The target was an OmpR/PhoB-type domain-containing protein from Eubacteriales, possibly a single domain of a longer chain. The binder was a nanobody, numbered here sequentially along its chain.

Target sequence: MGEEKIPLTKSEYEISELLALNHGQVFSKEKIFESVFGYERESDSSAITEHVKNIRAKFARYGKKNIQTVWGIGYKWE

Starting nanobody: QVQLVESGGGLVQAGGSLRLSCAASGFTFPPLNYHWYRQAPGKEREWVAAITTRDGSTHYADSVKGRFTISRDNAKNTVYLQMNSLKPEDTAVYYCNVDAMSGRGEFLSYWGQGTQVTVSA

The site took in the target's N-terminal strand, the helix carrying Y13 to L21, the loop around H23, and a patch including F59, K64 and W77. Nothing was tested at the bench, so all structures and effects on binding were model predictions. Each mutant was built on, and compared with, the best design so far, called the template.

## Mutant 1: L108K/S109R

In the binder's CDR3, L108 lay against target K5, while S109 paired backbones with target E4 and hydrogen-bonded to K64. When L108K/S109R was applied, predicted contact with the target weakened sharply. No reliable complex emerged. Positive charges beside two target lysines may have been repelled.

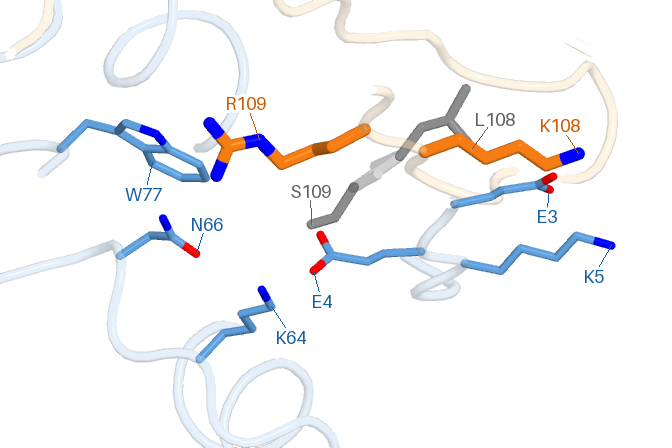
S109R and L108K near target E4, K5 and K64, with old side chains in gray, new ones in orange and target residues in blue. In every panel, a dashed line is a polar contact in that particular model; some don't hold up in repeat predictions, and the text doesn't count them.

## Mutant 2: T52M/E106D

T52 in CDR2 rested on target H23, and E106 in CDR3 on target K5. The predicted outcome of T52M/E106D for engagement of the target was a loss. Both new residues kept their partners, but binder N33 and A50 left H23, and N33 lost its bond to the target's A20 backbone. The longer methionine may have crowded that corner.

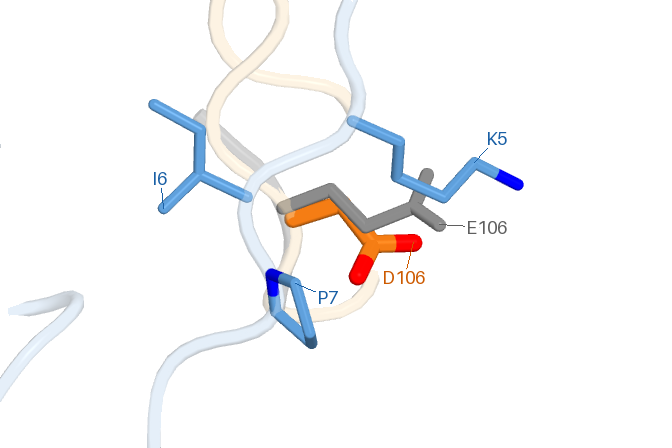
E106D beside target K5, I6 and P7.

## Mutant 3: L32I/F107Y

L32 in CDR1 only grazed target A20 and L21. F107 in CDR3 paired backbones with target I6 and nestled among I6, F59, K64 and W77. With L32I/F107Y, the complex was predicted to form less readily. I32 settled on L21, but Y107 no longer leaned on K64, and binder D99 lost its bond to target W77. Neither mutation could be blamed separately.

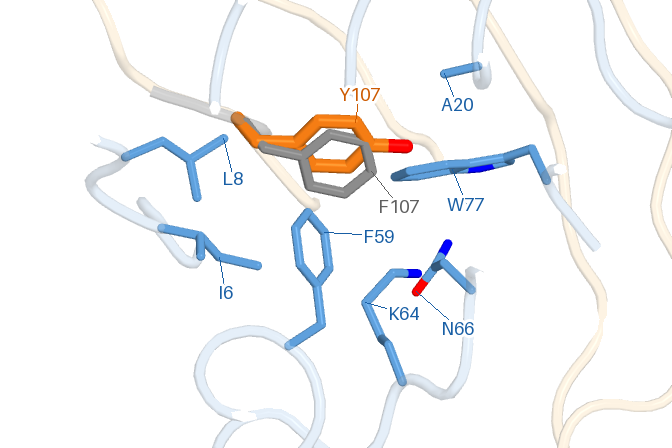
F107Y among target I6, F59, K64 and W77.

## Mutant 4: T52Y/D99W/S109K

T52 touched target H23, D99 in CDR3 hydrogen-bonded to target W77, and S109 bridged target E4 and K64. Carrying T52Y/D99W/S109K, the binder was expected to attach far less firmly. The model could not place it with confidence. Two large rings may have lacked room, and the lysine again brought positive charge near K64.

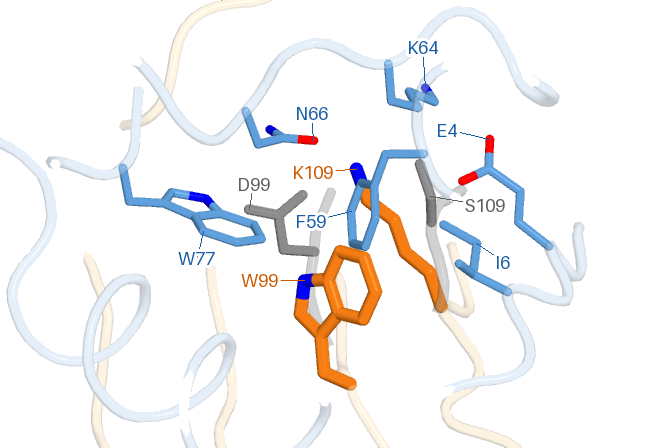
S109K and D99W near target E4, K64 and W77.

## Mutant 5: L32F/H59N/L108Y

L32 skimmed target A20 and L21, H59 in CDR2 lay on target H23 and bonded to its backbone, and L108 touched target K5. In the presence of L32F/H59N/L108Y, modelled binding appeared greatly diminished. F32 reached A20, N59 held H23, and Y108 covered target E3 and K5. However, binder N33 lost A20 and H23, and framework E44 lost its salt bridge to target K65, suggesting that the added bulk had shifted the binder.

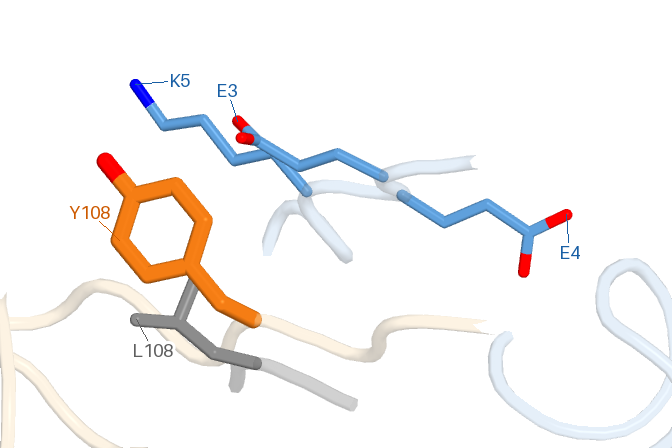
L108Y beside target E3, E4 and K5.

## Mutant 6: L32N/R54T/S109D

R54 in CDR2 hydrogen-bonded to target N22 and the L21 backbone. L32 sat at the edge of that helix, and S109 between target E4 and K64. With L32N/R54T/S109D, predicted binding suffered badly. No trustworthy arrangement was found. Threonine was probably too short to replace the arginine, and aspartate may have been repelled by E4. Position 109 might tolerate neither charge, though it was never changed alone.

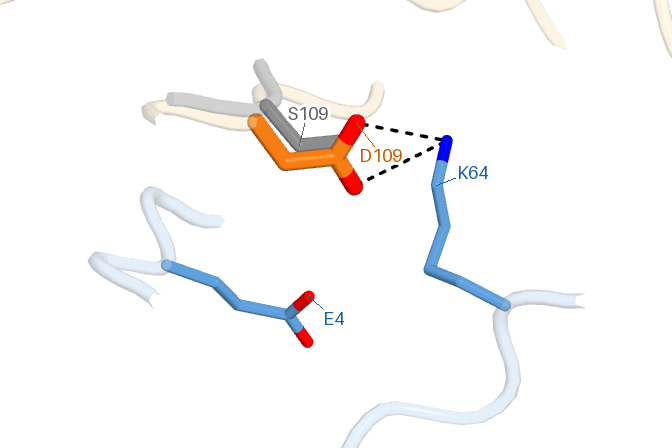
S109D with target E4 and K64.

## Mutant 7: F107Y/Y110W

F107 occupied the target's I6, F59, K64 and W77 pocket, and Y110 in CDR3 lay on target E3. When F107Y/Y110W was applied, predicted contact strengthened, and this mutant became the template.

Y107 kept the pocket contacts and added a hydrogen bond to K64. W110 both rested on and bonded to E3, while binder S109 gained a bond to target E4 and D99 lost its bond to W77. Rings bearing a polar group plausibly suited these partly charged surfaces. Since F107Y had lost ground alongside L32I, its effect either depended on context or was outweighed by one of its partners.

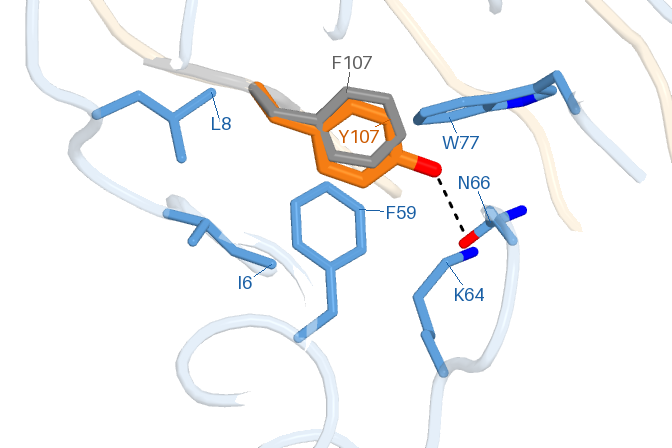
F107Y with target I6, F59, K64 and W77.

## Mutant 8: Y107M

Y107 filled the pocket and hydrogen-bonded to target K64. The computed outcome of Y107M for engagement of the target was a loss. Methionine kept the backbone pairing and touched the same pocket residues, but could not make the bond to K64. This single mutation suggested that a flexible, greasy chain was a poorer fit than a rigid ring with a hydroxyl.

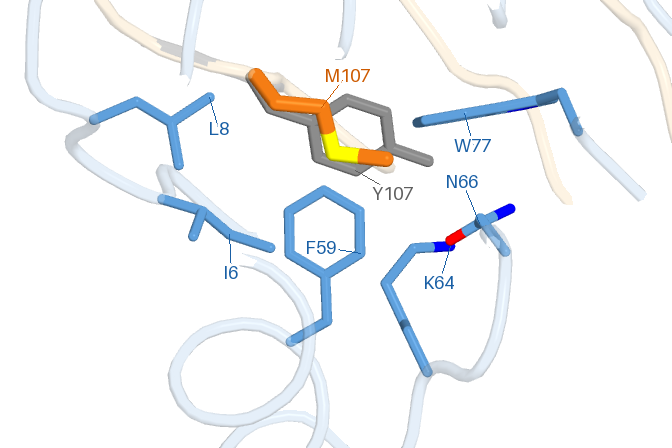
Y107M among target I6, F59, K64 and W77.

## Mutant 9: E106Y

In this template, E106 only brushed target K5, I6, P7 and Y13. With E106Y, the complex was predicted to form about as readily, and the template stayed. The ring lay across K5 and P7, while framework Y37 lost a hydrogen bond to target N66. The extra packing apparently brought no net benefit.

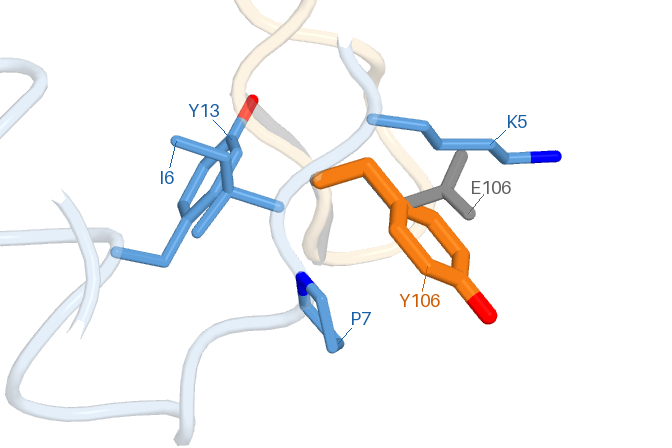
E106Y beside target K5, P7 and Y13.

## Mutant 10: L32V/H35N/S102M

L32 now rested on target L21. H35 in CDR1 lay loosely near target H23, N66, W77 and E78, and S102 in CDR3 grazed target Y13. Carrying L32V/H35N/S102M, the binder was expected to attach much less firmly. V32 kept L21, N35 had no stable partner, and M102 stayed marginal. Binder A50 left H23, and S109 lost its added contacts with target E4. These modest changes did not readily explain so large a drop.

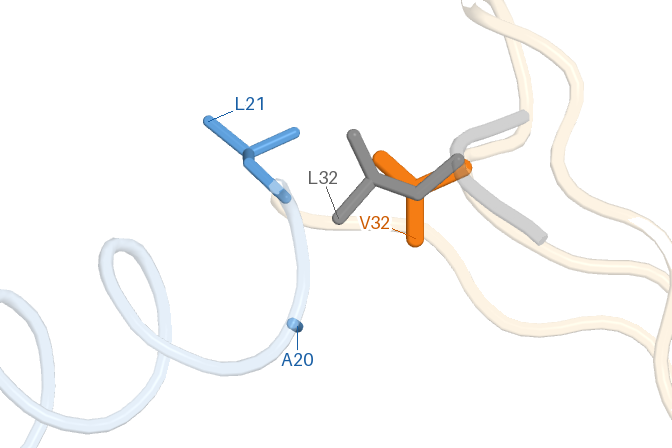
L32V beside target A20 and L21.

## Mutant 11: N33H/N97D

N33 in CDR1 hydrogen-bonded to the target's A20 backbone, and N97 in CDR3 to target K64. In the presence of N33H/N97D, predicted binding appeared diminished. H33 kept its bond and also pressed on target A20, H23 and W77, while D97 formed a salt bridge with K64. Yet binder Y107 lost its bond to K64 and L32 left target L21. The new contacts may have displaced more useful ones.

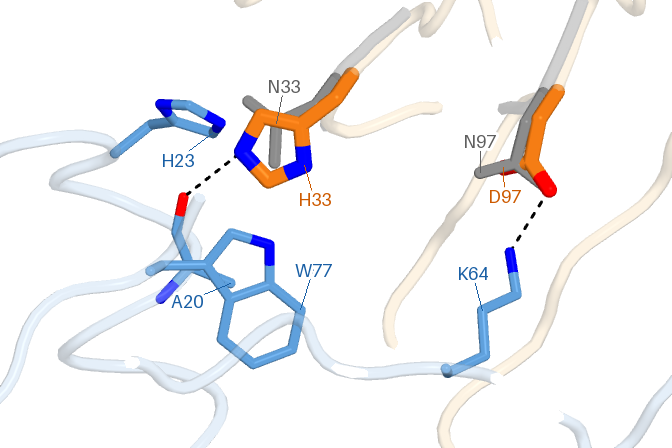
N33H and N97D with target A20, H23, K64 and W77.

## Mutant 12: R54Y/D99N

R54 bonded to target L21 and N22, whereas D99 now had only slight contact with target W77. With R54Y/D99N, computed binding suffered severely. The model gave no dependable complex. Tyrosine probably could not reproduce arginine's hydrogen bonds at the helix end, although losing the charge at binder position 99 may also have mattered.

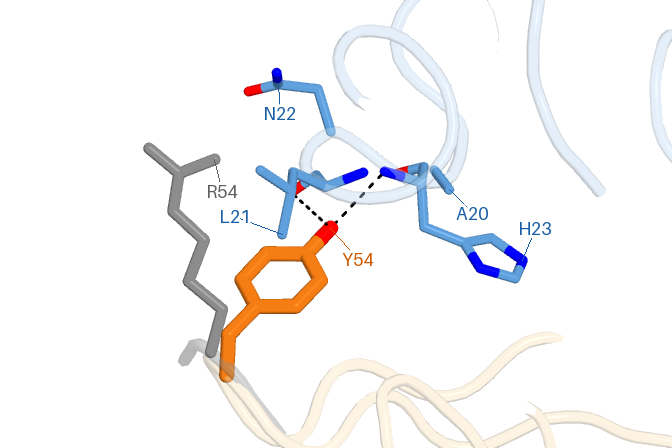
R54Y near target L21, N22 and H23.

## Mutant 13: R54Y/Y107S

R54 held target L21 and N22, and Y107 filled the pocket. When R54Y/Y107S was applied, predicted contact weakened greatly. Y54 found no lasting partner. S107 kept its backbone pairing with target I6 but otherwise touched only target F59. Two separate anchors had likely been weakened at once.

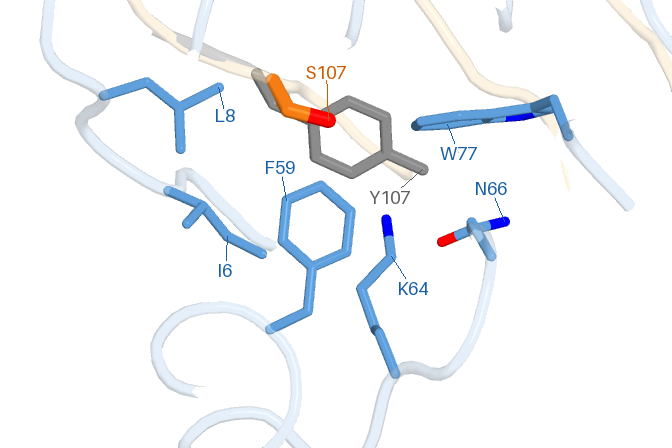
Y107S among target I6, F59, K64 and W77.

## Mutant 14: M101I/Y107M

M101 in CDR3 lay along target Y13, S16 and E17, with Y107 in the neighbouring pocket. The predicted outcome of M101I/Y107M for engagement of the target was a heavy loss. No confident placement resulted. Y107M alone had cost less, so the shorter, branched isoleucine probably added harm by fitting the helix face poorly.

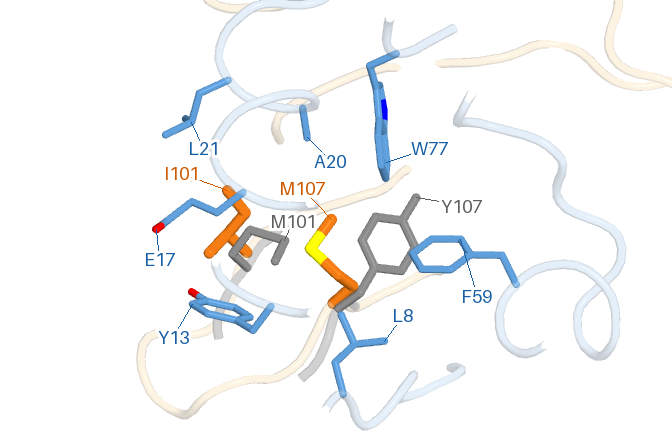
Y107M and M101I near target Y13, E17, F59 and W77.

## Mutant 15: D99Y/G105A

D99 sat just within reach of target W77, and G105 in CDR3 made a backbone hydrogen bond with target L8. With D99Y/G105A, the complex was predicted to form far less readily. The binder's position could not be established. As in the D99W mutant, a ring at 99 may have been too bulky, but the alanine's share was unknown.

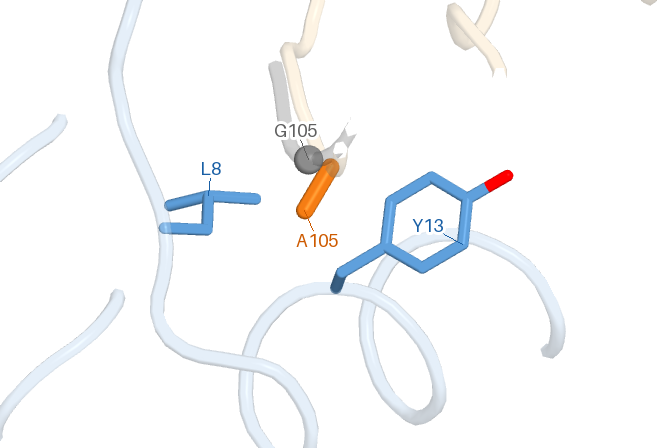
G105A near target L8 and Y13.

## Mutant 16: D99E/G103S/E106Y

D99 lightly touched target W77, the backbone of G103 in CDR3 bonded to target Y13, and E106 hovered near target K5 and P7. Carrying D99E/G103S/E106Y, the binder was expected to attach more firmly, and this mutant became the template.

E99 lay against W77 and hydrogen-bonded to both W77 and target N66. Y106 covered K5 and P7, and the bond to Y13 passed from binder position 103 to S102. Since E106Y alone had been neutral, glutamate's extra reach was a plausible source of the gain, though it was not separated from G103S.

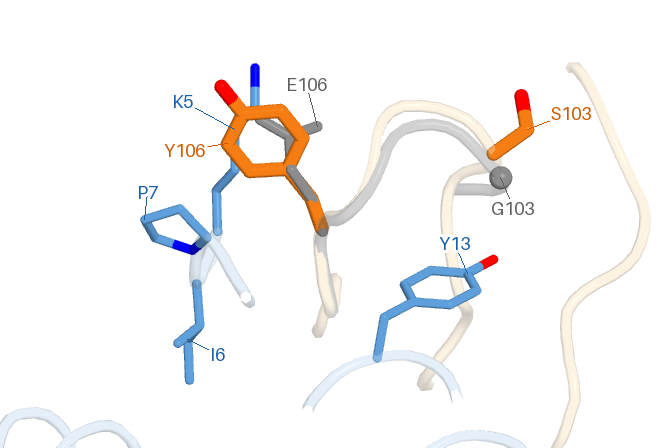
E106Y and G103S beside target K5, P7 and Y13.

## Mutant 17: G105P

G105 linked to target L8 through the backbone. In the presence of G105P, predicted binding appeared enhanced, and the mutation was kept.

Proline preserved the L8 bond. Binder R104 now rested on target Y13 and formed a salt bridge with E14, while the M101 backbone took over the bond to Y13 from S102. Proline may have stiffened the loop in a shape that faced the helix. The earlier loss with G105A therefore did not mean that glycine was required, and may have owed more to D99Y.

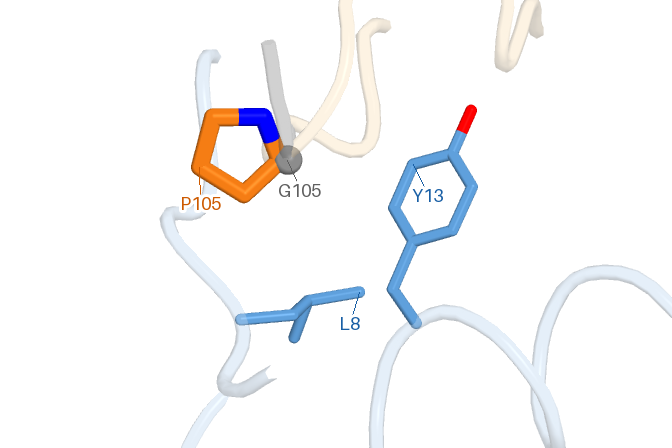
G105P beside target L8 and Y13.

## The resulting design

Mutant 17 was the best design. It carried D99E/G103S/G105P/E106Y/F107Y/Y110W, all in CDR3, and was predicted to bind far better than the starting nanobody, with a confidently modelled interface.

Final sequence: QVQLVESGGGLVQAGGSLRLSCAASGFTFPPLNYHWYRQAPGKEREWVAAITTRDGSTHYADSVKGRFTISRDNAKNTVYLQMNSLKPEDTAVYYCNVEAMSSRPYYLSWWGQGTQVTVSA

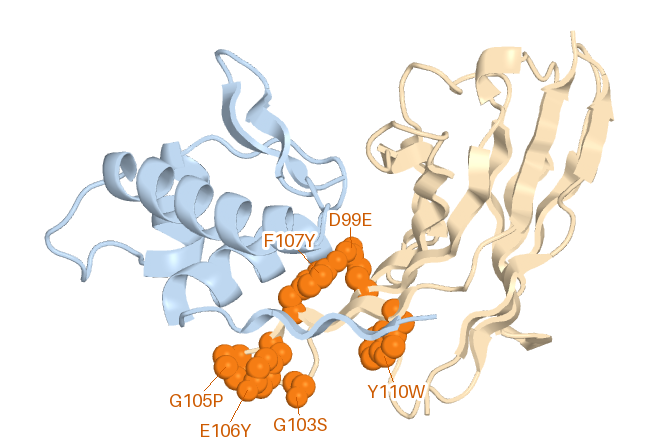
The whole final complex, with the target in pale blue, the binder in pale orange and the changed side chains as orange spheres.

## What the target wanted

The predictions favored a CDR3 that ran along the target's N-terminal strand, with binder positions 105, 107, 109 and 111 bonding to the backbones of L8, I6, E4 and G2. They favored tyrosine at 107 in the I6, F59, K64 and W77 pocket, and proline at 105. The best design also had small, neutral serine at 109, tryptophan at 110 on target E3, and glutamate at 99 reaching target N66 and W77. Position 106 accepted either glutamate or tyrosine.

On the target's helix, the favored arrangement placed unbranched M101 along Y13 to E17, R104 by E14, N33 by A20, and R54 by L21 and N22. Binder A50, T52 and H59 surrounded target H23.

The predictions argued against methionine or serine at 107. Less certainly, because these came only in combinations, they argued against charge at 109, rings at 99, larger residues at 52, branching at 101, and replacing L32 or R54. New contacts were no guarantee of better predicted binding, particularly when existing ones were lost.